User: The target is co-chaperonin GroES from Elemovirus.

Target sequence: MKVVLSNILVKEIKEDVKTSSGLYLGDGQDIKFHRGEVIEIGENVDKVNVGETIWFDRHRTYPINYQGIEYLIMGYENVVIVE

Starting minibinder sequence: SSGRSLREAMRELVRLLRERRRDRRAVRRAVRNMVRAYRRDRDPDERFEAARLLMRVVGKRDAGIIMMFAANGDVRGAERVVEAVLSQ

Predicted structure:
Amino acid sequence: MKVVLSNILVKEIKEDVKTSSGLYLGDGQDIKFHRGEVIEIGENVDKVNVGETIWFDRHRTYPINYQGIEYLIMGYENVVIVE
Amino acid sequence: SSGRSLREAMRELVRLLRERRRDRRAVRRAVRNMVRAYRRDRDPDERFEAARLLMRVVGKRDAGIIMMFAANGDVRGAERVVEAVLSQ
């Protein structure tokens, strides 16, 4: 599978989110916290590399099943921070 | 003041974090300024650099959470996490 333009393919990491102090942020928030591993990048992506862990905005992301595994396709502009 | 760049706003917040400043008013103002600057500055290069500066002082987990709050305009959420970091 080839990802094109400024898109990225991400495998979402669905672990609960806590601060280093243990503050639990997984429930009761207006916003959702989304992390994922970058699986593929399009040819125009220059700030994000395959294998990196990212935090991203879930809006305008699209689920795709490939060989029995669910991934997300998104524009790389959805990336908020690269670990 | 008004019009402060995202990089400048983040550097001020990072300074307070490095100094372990617990002045609640100063910390909340720095967080508010950073979130406003983040929302205003849509340049990915500036956003990635600001996040990198923060990550160096609070680590990847807390930086991720703070920046997700900033991306959503949630000043109070960001303040809560920064205050929690300063309480460690």

Model: All structures and binding effects discussed here are predicted by computation, not measured.

User: What is the expected effect of M55N on binding?

Model: It is expected to diminish binding greatly. Met55, in the binder's third helix, rests against target Ile81 and Glu83, and with asparagine no reliable bound arrangement emerges. The shorter, polar side chain probably cannot reach that surface.

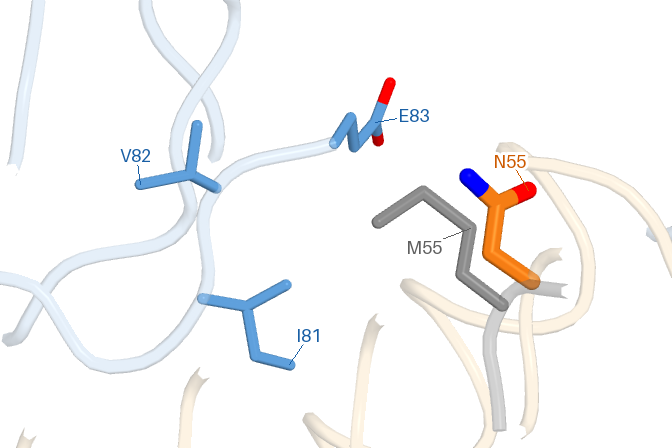
M55N beside target Ile81, Val82 and Glu83, with the old side chain gray, the new one orange and target residues blue. Throughout, dashed lines are the polar contacts of just the one model drawn; the text counts only contacts that most of the models share.

User: Explain what G64L does to binding.

Model: It impairs predicted binding. Gly64, in the binder's fourth helix, only grazes target Trp55 and Ile81. Leucine might seem suited to those hydrophobic neighbors, but the variant cannot be placed confidently, so no contacts explain the loss.

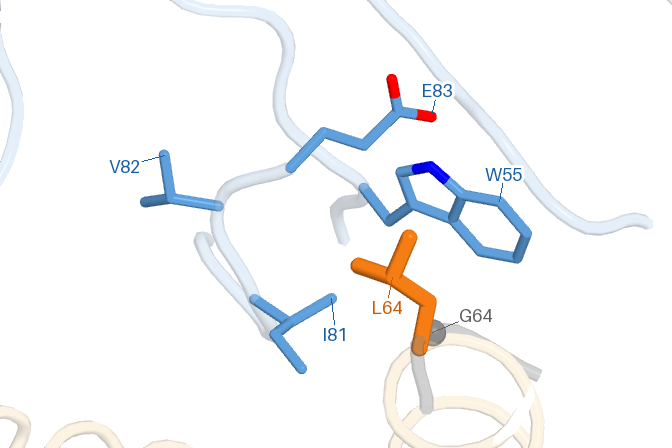
G64L near target Trp55, Ile81, Val82 and Glu83.

User: With Q88I, does the binder hold on any differently?

Model: Not really; the predicted hold is about the same. The binder's terminal Gln88 touches target Ser21, while isoleucine finds no lasting partner. That contact appears dispensable, and the starting design stays.

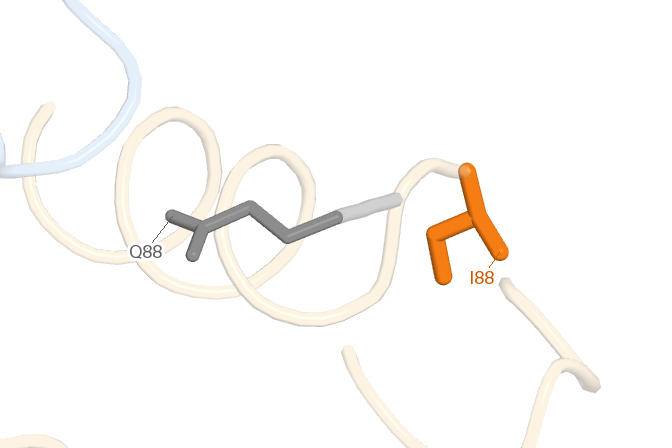
Q88I, with the old binder laid onto the new pose and no target residue close enough to draw.

User: Where does G64N land relative to the best design so far?

Model: Far below it in predicted binding. Glycine's light touch on target Trp55 and Ile81 gives way to an uncertain pose. A polar amide may be costly to bury against these hydrophobic side chains.

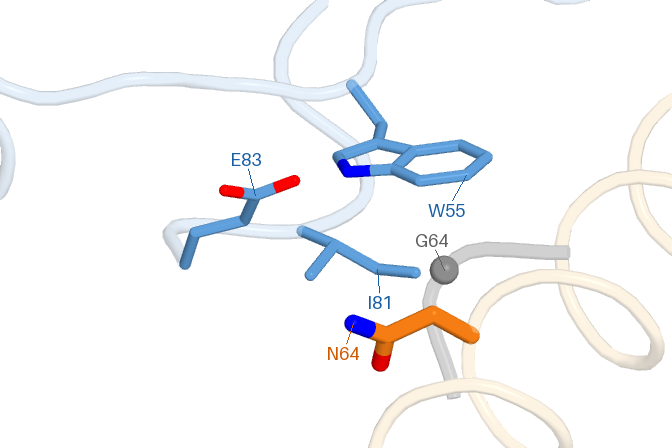
G64N beside target Trp55, Ile81 and Glu83.

User: Does F48P weaken or strengthen the association?

Model: It weakens the modelled association. Binder Phe48 lies against target Lys47 and Val79, whereas the proline variant has no dependable placement. Proline lacks a backbone amide hydrogen, so it may disturb the third helix as well as give up the ring's packing.

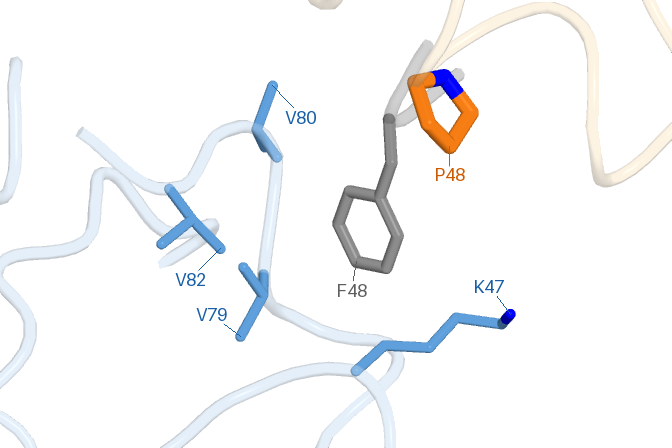
F48P near target Lys47, Val79, Val80 and Val82.

User: Does M68W improve complementarity at the interface?

Model: No, predicted binding worsens sharply. Met68, in the binder's fourth helix, nestles among target Phe33, Trp55, Phe56 and Val80. With tryptophan the complex becomes uncertain, suggesting that this pocket accepts a flexible chain but not a large, rigid ring.

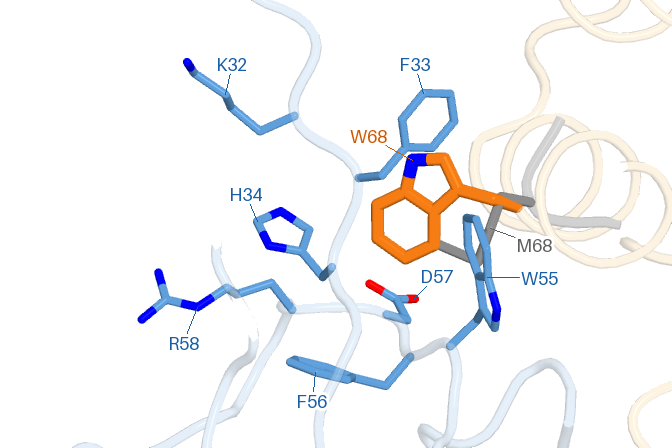
M68W among target residues including Phe33, Trp55 and Phe56.

User: What effect is F48L expected to have?

Model: It is expected to enhance binding greatly, and this becomes the best design so far. Binder Leu48 keeps the contact with target Val79 and trades Lys47 for Ile81. Nearby, binder Pro44 now meets target Glu77. Binder Asp45 loses its salt bridge to target Lys47 but packs against that residue and hydrogen-bonds to target Tyr76. The smaller hydrophobic side chain may let the third helix settle more snugly.

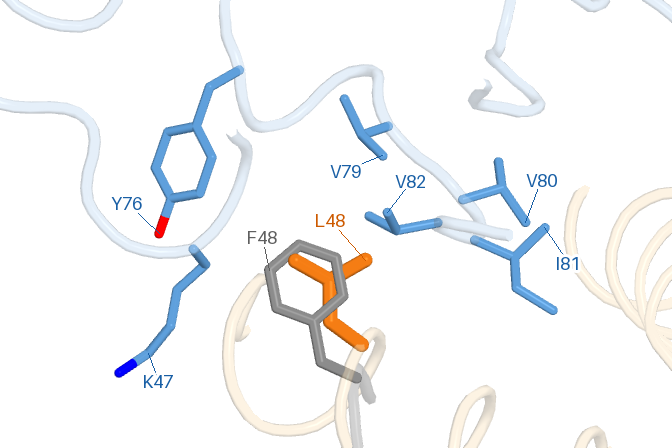
F48L with target residues including Lys47, Tyr76, Val79 and Ile81.

User: What does adding M67L do to binding?

Model: It severely impairs predicted binding. Binder Met67 skims target Val80 and Ile81. Leucine sits more firmly on Val80, but binder Leu48 loses target Val79 and binder Met55 loses target Glu83. Branching here may shift the third helix, outweighing any relief as binder Arg61 parts from the like-charged target Arg35.

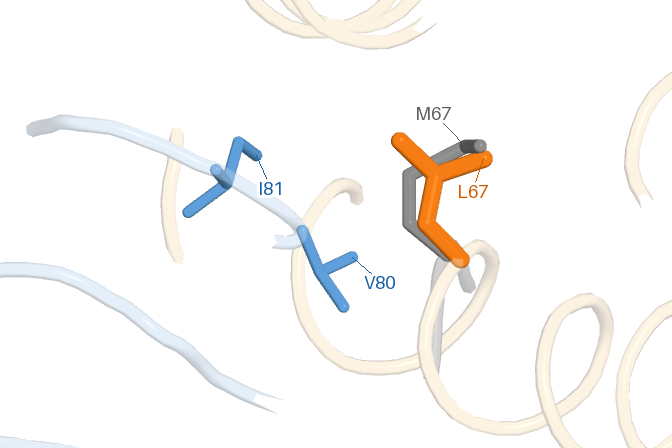
M67L beside target Val80 and Ile81.

User: If we swap in L48F+A51N+M55Q+D74E, does the hold change?

Model: Yes, the binder is predicted to lose much of its hold. Its Leu48, Ala51 and Met55 all cover target Ile81, while its loop residue Asp74 brushes target Gln29 and Ile31. The variant has no trustworthy pose. Undoing F48L and adding polar groups around a hydrophobic residue could both hurt, but this step cannot separate the causes.

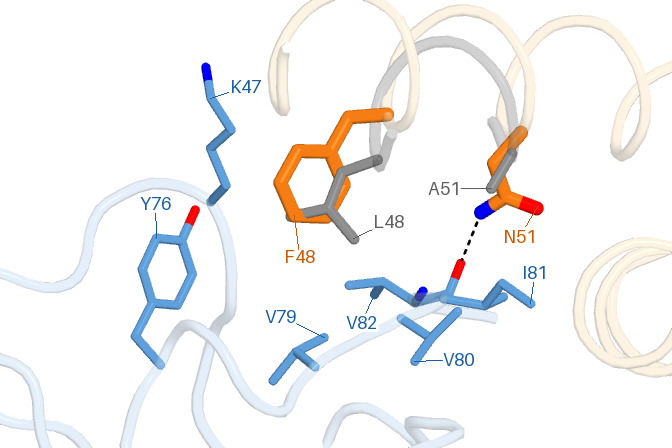
L48F and A51N near target residues including Val79 and Ile81.

User: Where does N72Q stand against the best design so far?

Model: On par in predicted binding, so it is not kept. Binder Asn72 leans on target Ile31, while the longer glutamine instead hydrogen-bonds to the backbone of target Lys32, apparently an even trade.

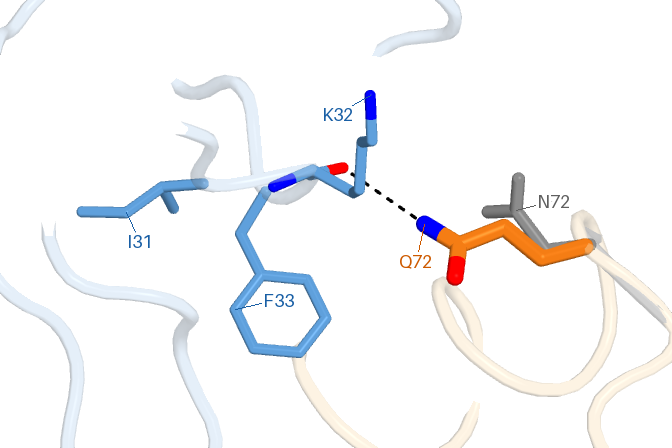
N72Q beside target Ile31, Lys32 and Phe33.

User: Does M55K+R61W+G64I+N72Q weaken or strengthen the association?

Model: It strengthens the computed association, and all four substitutions join F48L. Binder Lys55 replaces methionine's packing with hydrogen bonds to the backbone of target Val82 and Glu83. Binder Trp61 lies against target Val17, Thr19, Trp55 and Glu83, exchanging arginine's charge for a broad ring. Binder Ile64 packs against target Trp55, Ile81 and Glu83, where glycine offered little, and binder Gln72 makes only glancing contact.

Binder Lys60 loses target Glu83, and binder Asp62 loses its hydrogen bonds to target Ser20. Added hydrophobic coverage may compensate, though no single substitution earns the credit. Since G64L hurt, isoleucine's fit may depend on its shape or its changed neighbors.

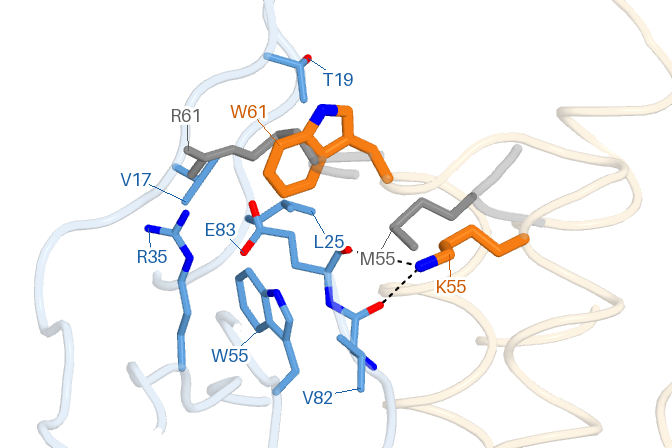
R61W and M55K with target residues including Val17, Trp55, Val82 and Glu83.

User: Does W61N make the interface more complementary?

Model: No, modelled binding worsens. Asparagine keeps target Val17 and hydrogen-bonds to the backbone of target Lys18, but gives up tryptophan's contacts with target Thr19, Trp55 and Glu83. Some contacts return elsewhere, including binder Asp62's bond to the target Ser20 backbone, yet the ring's coverage seems worth more.

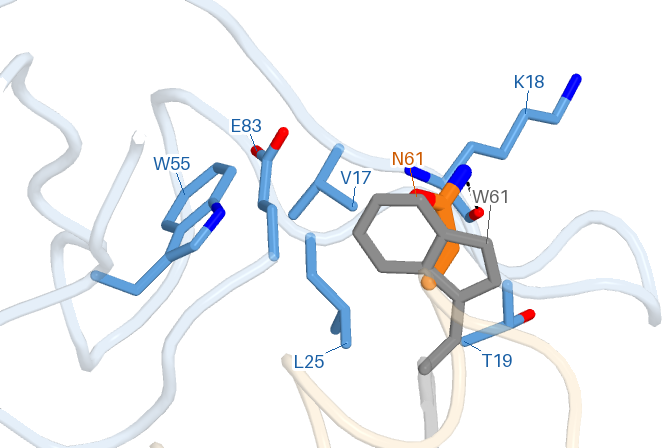
W61N near target residues including Val17, Lys18, Thr19 and Trp55.

User: What is the expected effect of L48I?

Model: It is expected to diminish binding. Both side chains touch target Lys47, Tyr76 and Val79, and binder Lys60 even regains target Glu83, so the contacts do not explain it. Isoleucine branches closer to the backbone, which may suit this helical site less.

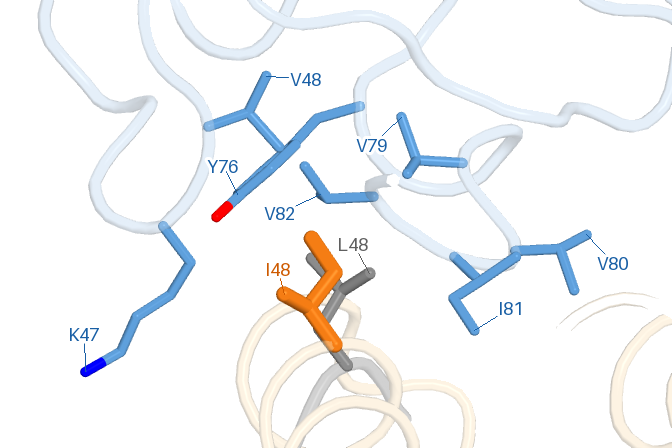
L48I among target residues including Lys47, Tyr76 and Val79.

User: Explain how K55A affects binding.

Model: It impairs computed binding. Binder Lys55 hydrogen-bonds to the backbone of target Val82 and Glu83, whereas alanine makes no stable contact. Binder Lys60 picks up target Glu83, apparently without making up the loss. As with M55N, reach seems to matter.

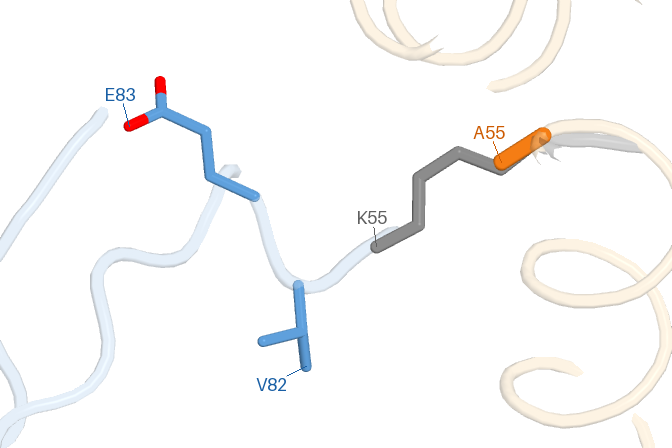
K55A beside target Val82 and Glu83.

User: Does the binder hold on differently with F69A?

Model: Yes, it is predicted to hold on better, and F69A is carried forward. Phe69, in the binder's fourth helix, touches target Ile31 and Phe33, while alanine keeps only Ile31. However, binder Lys55 now packs against target Ile81, and binder Gln72 against target Lys32. Removing the bulky ring may let the rest of the interface seat better.

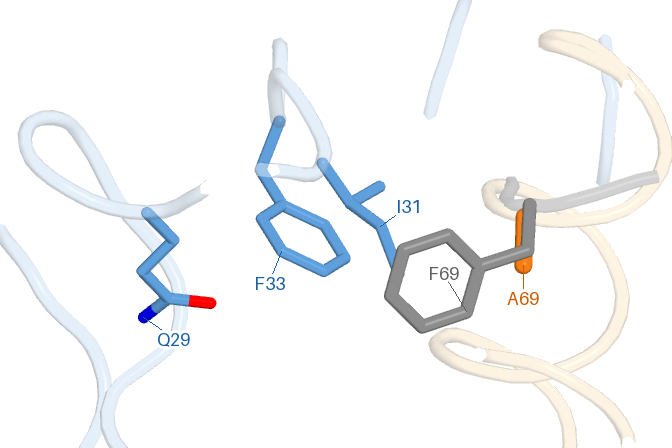
F69A near target Gln29, Ile31 and Phe33.

User: Where does I64F+A69L+Q72H+D74F land?

Model: Far below the best design so far in predicted binding. Beforehand, binder Ile64 fits against target Trp55 and Ile81, while binder Ala69, Gln72 and, faintly, Asp74 meet target Ile31. Afterward, no convincing complex emerges. The added bulk may crowd both areas, though no one substitution can be blamed.

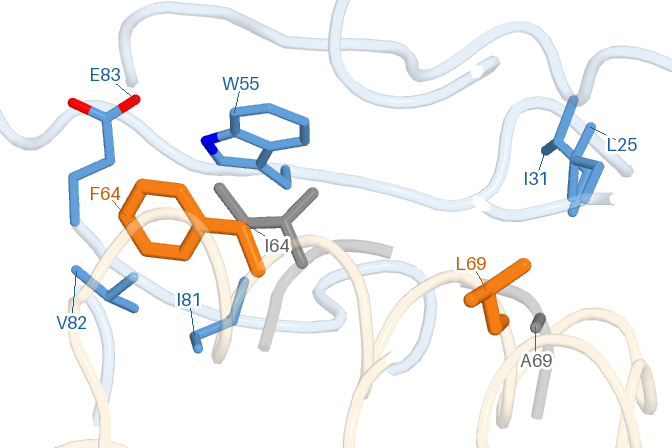
I64F and A69L with target residues including Ile31, Trp55 and Ile81.

User: Does D74S weaken or strengthen the association?

Model: Neither, by prediction, so binder Asp74 stays. Either side chain only brushes target Ile31 from its loop. Elsewhere, binder Ile65 gains target Tyr24 while binder Arg42 approaches the like-charged target Arg60, changes that may be minor or cancel out.

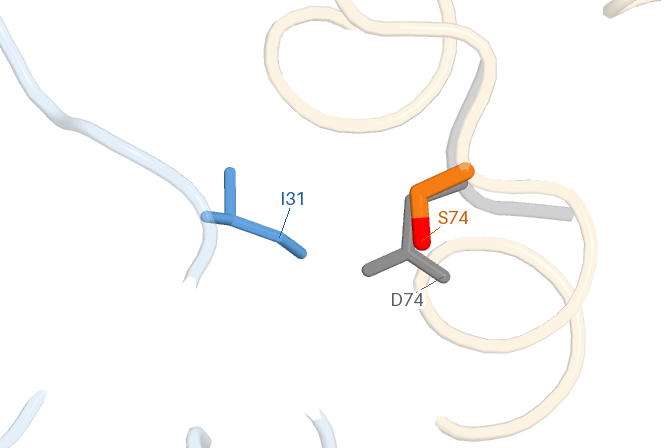
D74S beside target Ile31.

User: Does L48A+A51E+K55L+A69R improve the fit?

Model: No, predicted binding becomes much worse, and the binder's placement is unresolved. The substitutions trim the leucine that meets target Lys47, Tyr76 and Val79, remove the lysine bonded to the target Val82 backbone, and put charges where alanines face target Ile81 and Ile31. Any of these could contribute.

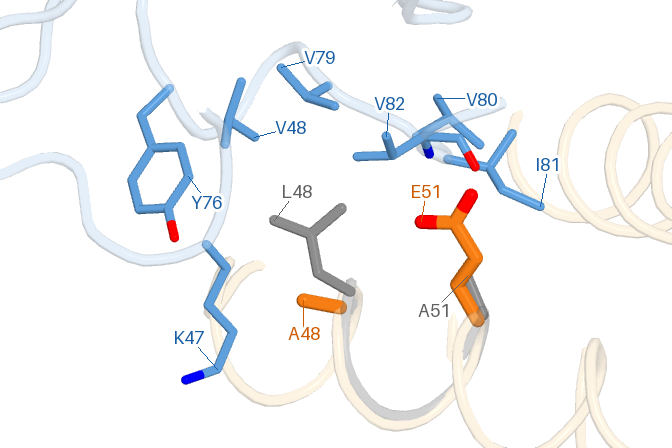
L48A and A51E, with the variant laid onto the earlier design's pose, near target residues including Tyr76, Val79 and Ile81.

User: What is M68L expected to do?

Model: It is expected to diminish binding. Leucine retains methionine's partners, target Phe33, Trp55 and Val80, but its neighbors rearrange. Target Phe33 gains binder Ala71 and Gln72 while losing binder Ile65, and binder Ile64 gains target Glu83. Binder Ala69 leaves target Ile31, and binder Gln72 loses its bond to the target Lys32 backbone. Unbranched methionine may seat the helix better.

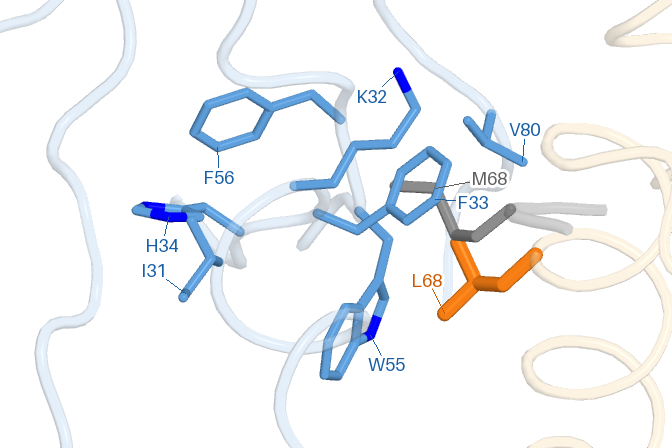
M68L among target residues including Lys32, Phe33, Trp55 and Val80.

User: Which design is best overall, and what does this target want?

Model: The best carries F48L+M55K+R61W+G64I+F69A+N72Q. It is predicted to bind far better than the start, with a confidently modelled interface.

Final sequence: SSGRSLREAMRELVRLLRERRRDRRAVRRAVRNMVRAYRRDRDPDERLEAARLLKRVVGKWDAIIIMMAAAQGDVRGAERVVEAVLSQ

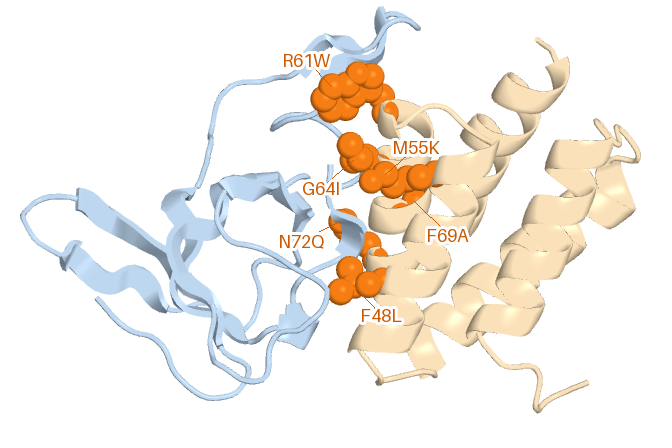
The whole final complex, with the target pale blue, the binder pale orange and side chains that differ from the start as orange spheres.

The predictions favor two binder helices covering a largely hydrophobic surface around target Phe33, Trp55, Val79, Val80 and Ile81. On the binder's third helix, they prefer leucine at 48 over phenylalanine or isoleucine, and a long side chain at 55, where lysine reaches both target Ile81 and the Val82 backbone. On its fourth helix, they favor a broad aromatic ring at 61, flexible methionines at 67 and 68, and a small residue at 69. Binder Ala51 and Ile64 also cover target Ile81, though neither's contribution is isolated. Binder positions 72, 74 and 88 tolerate the single substitutions tried.

The predictions argue against proline at binder position 48, short side chains at 55, asparagine at 61 or 64, and tryptophan at 68. Hydrophobicity alone is not enough: leucine improves computed binding at 48 but lowers it at 64, 67 and 68, so each side chain needs a shape that suits its site.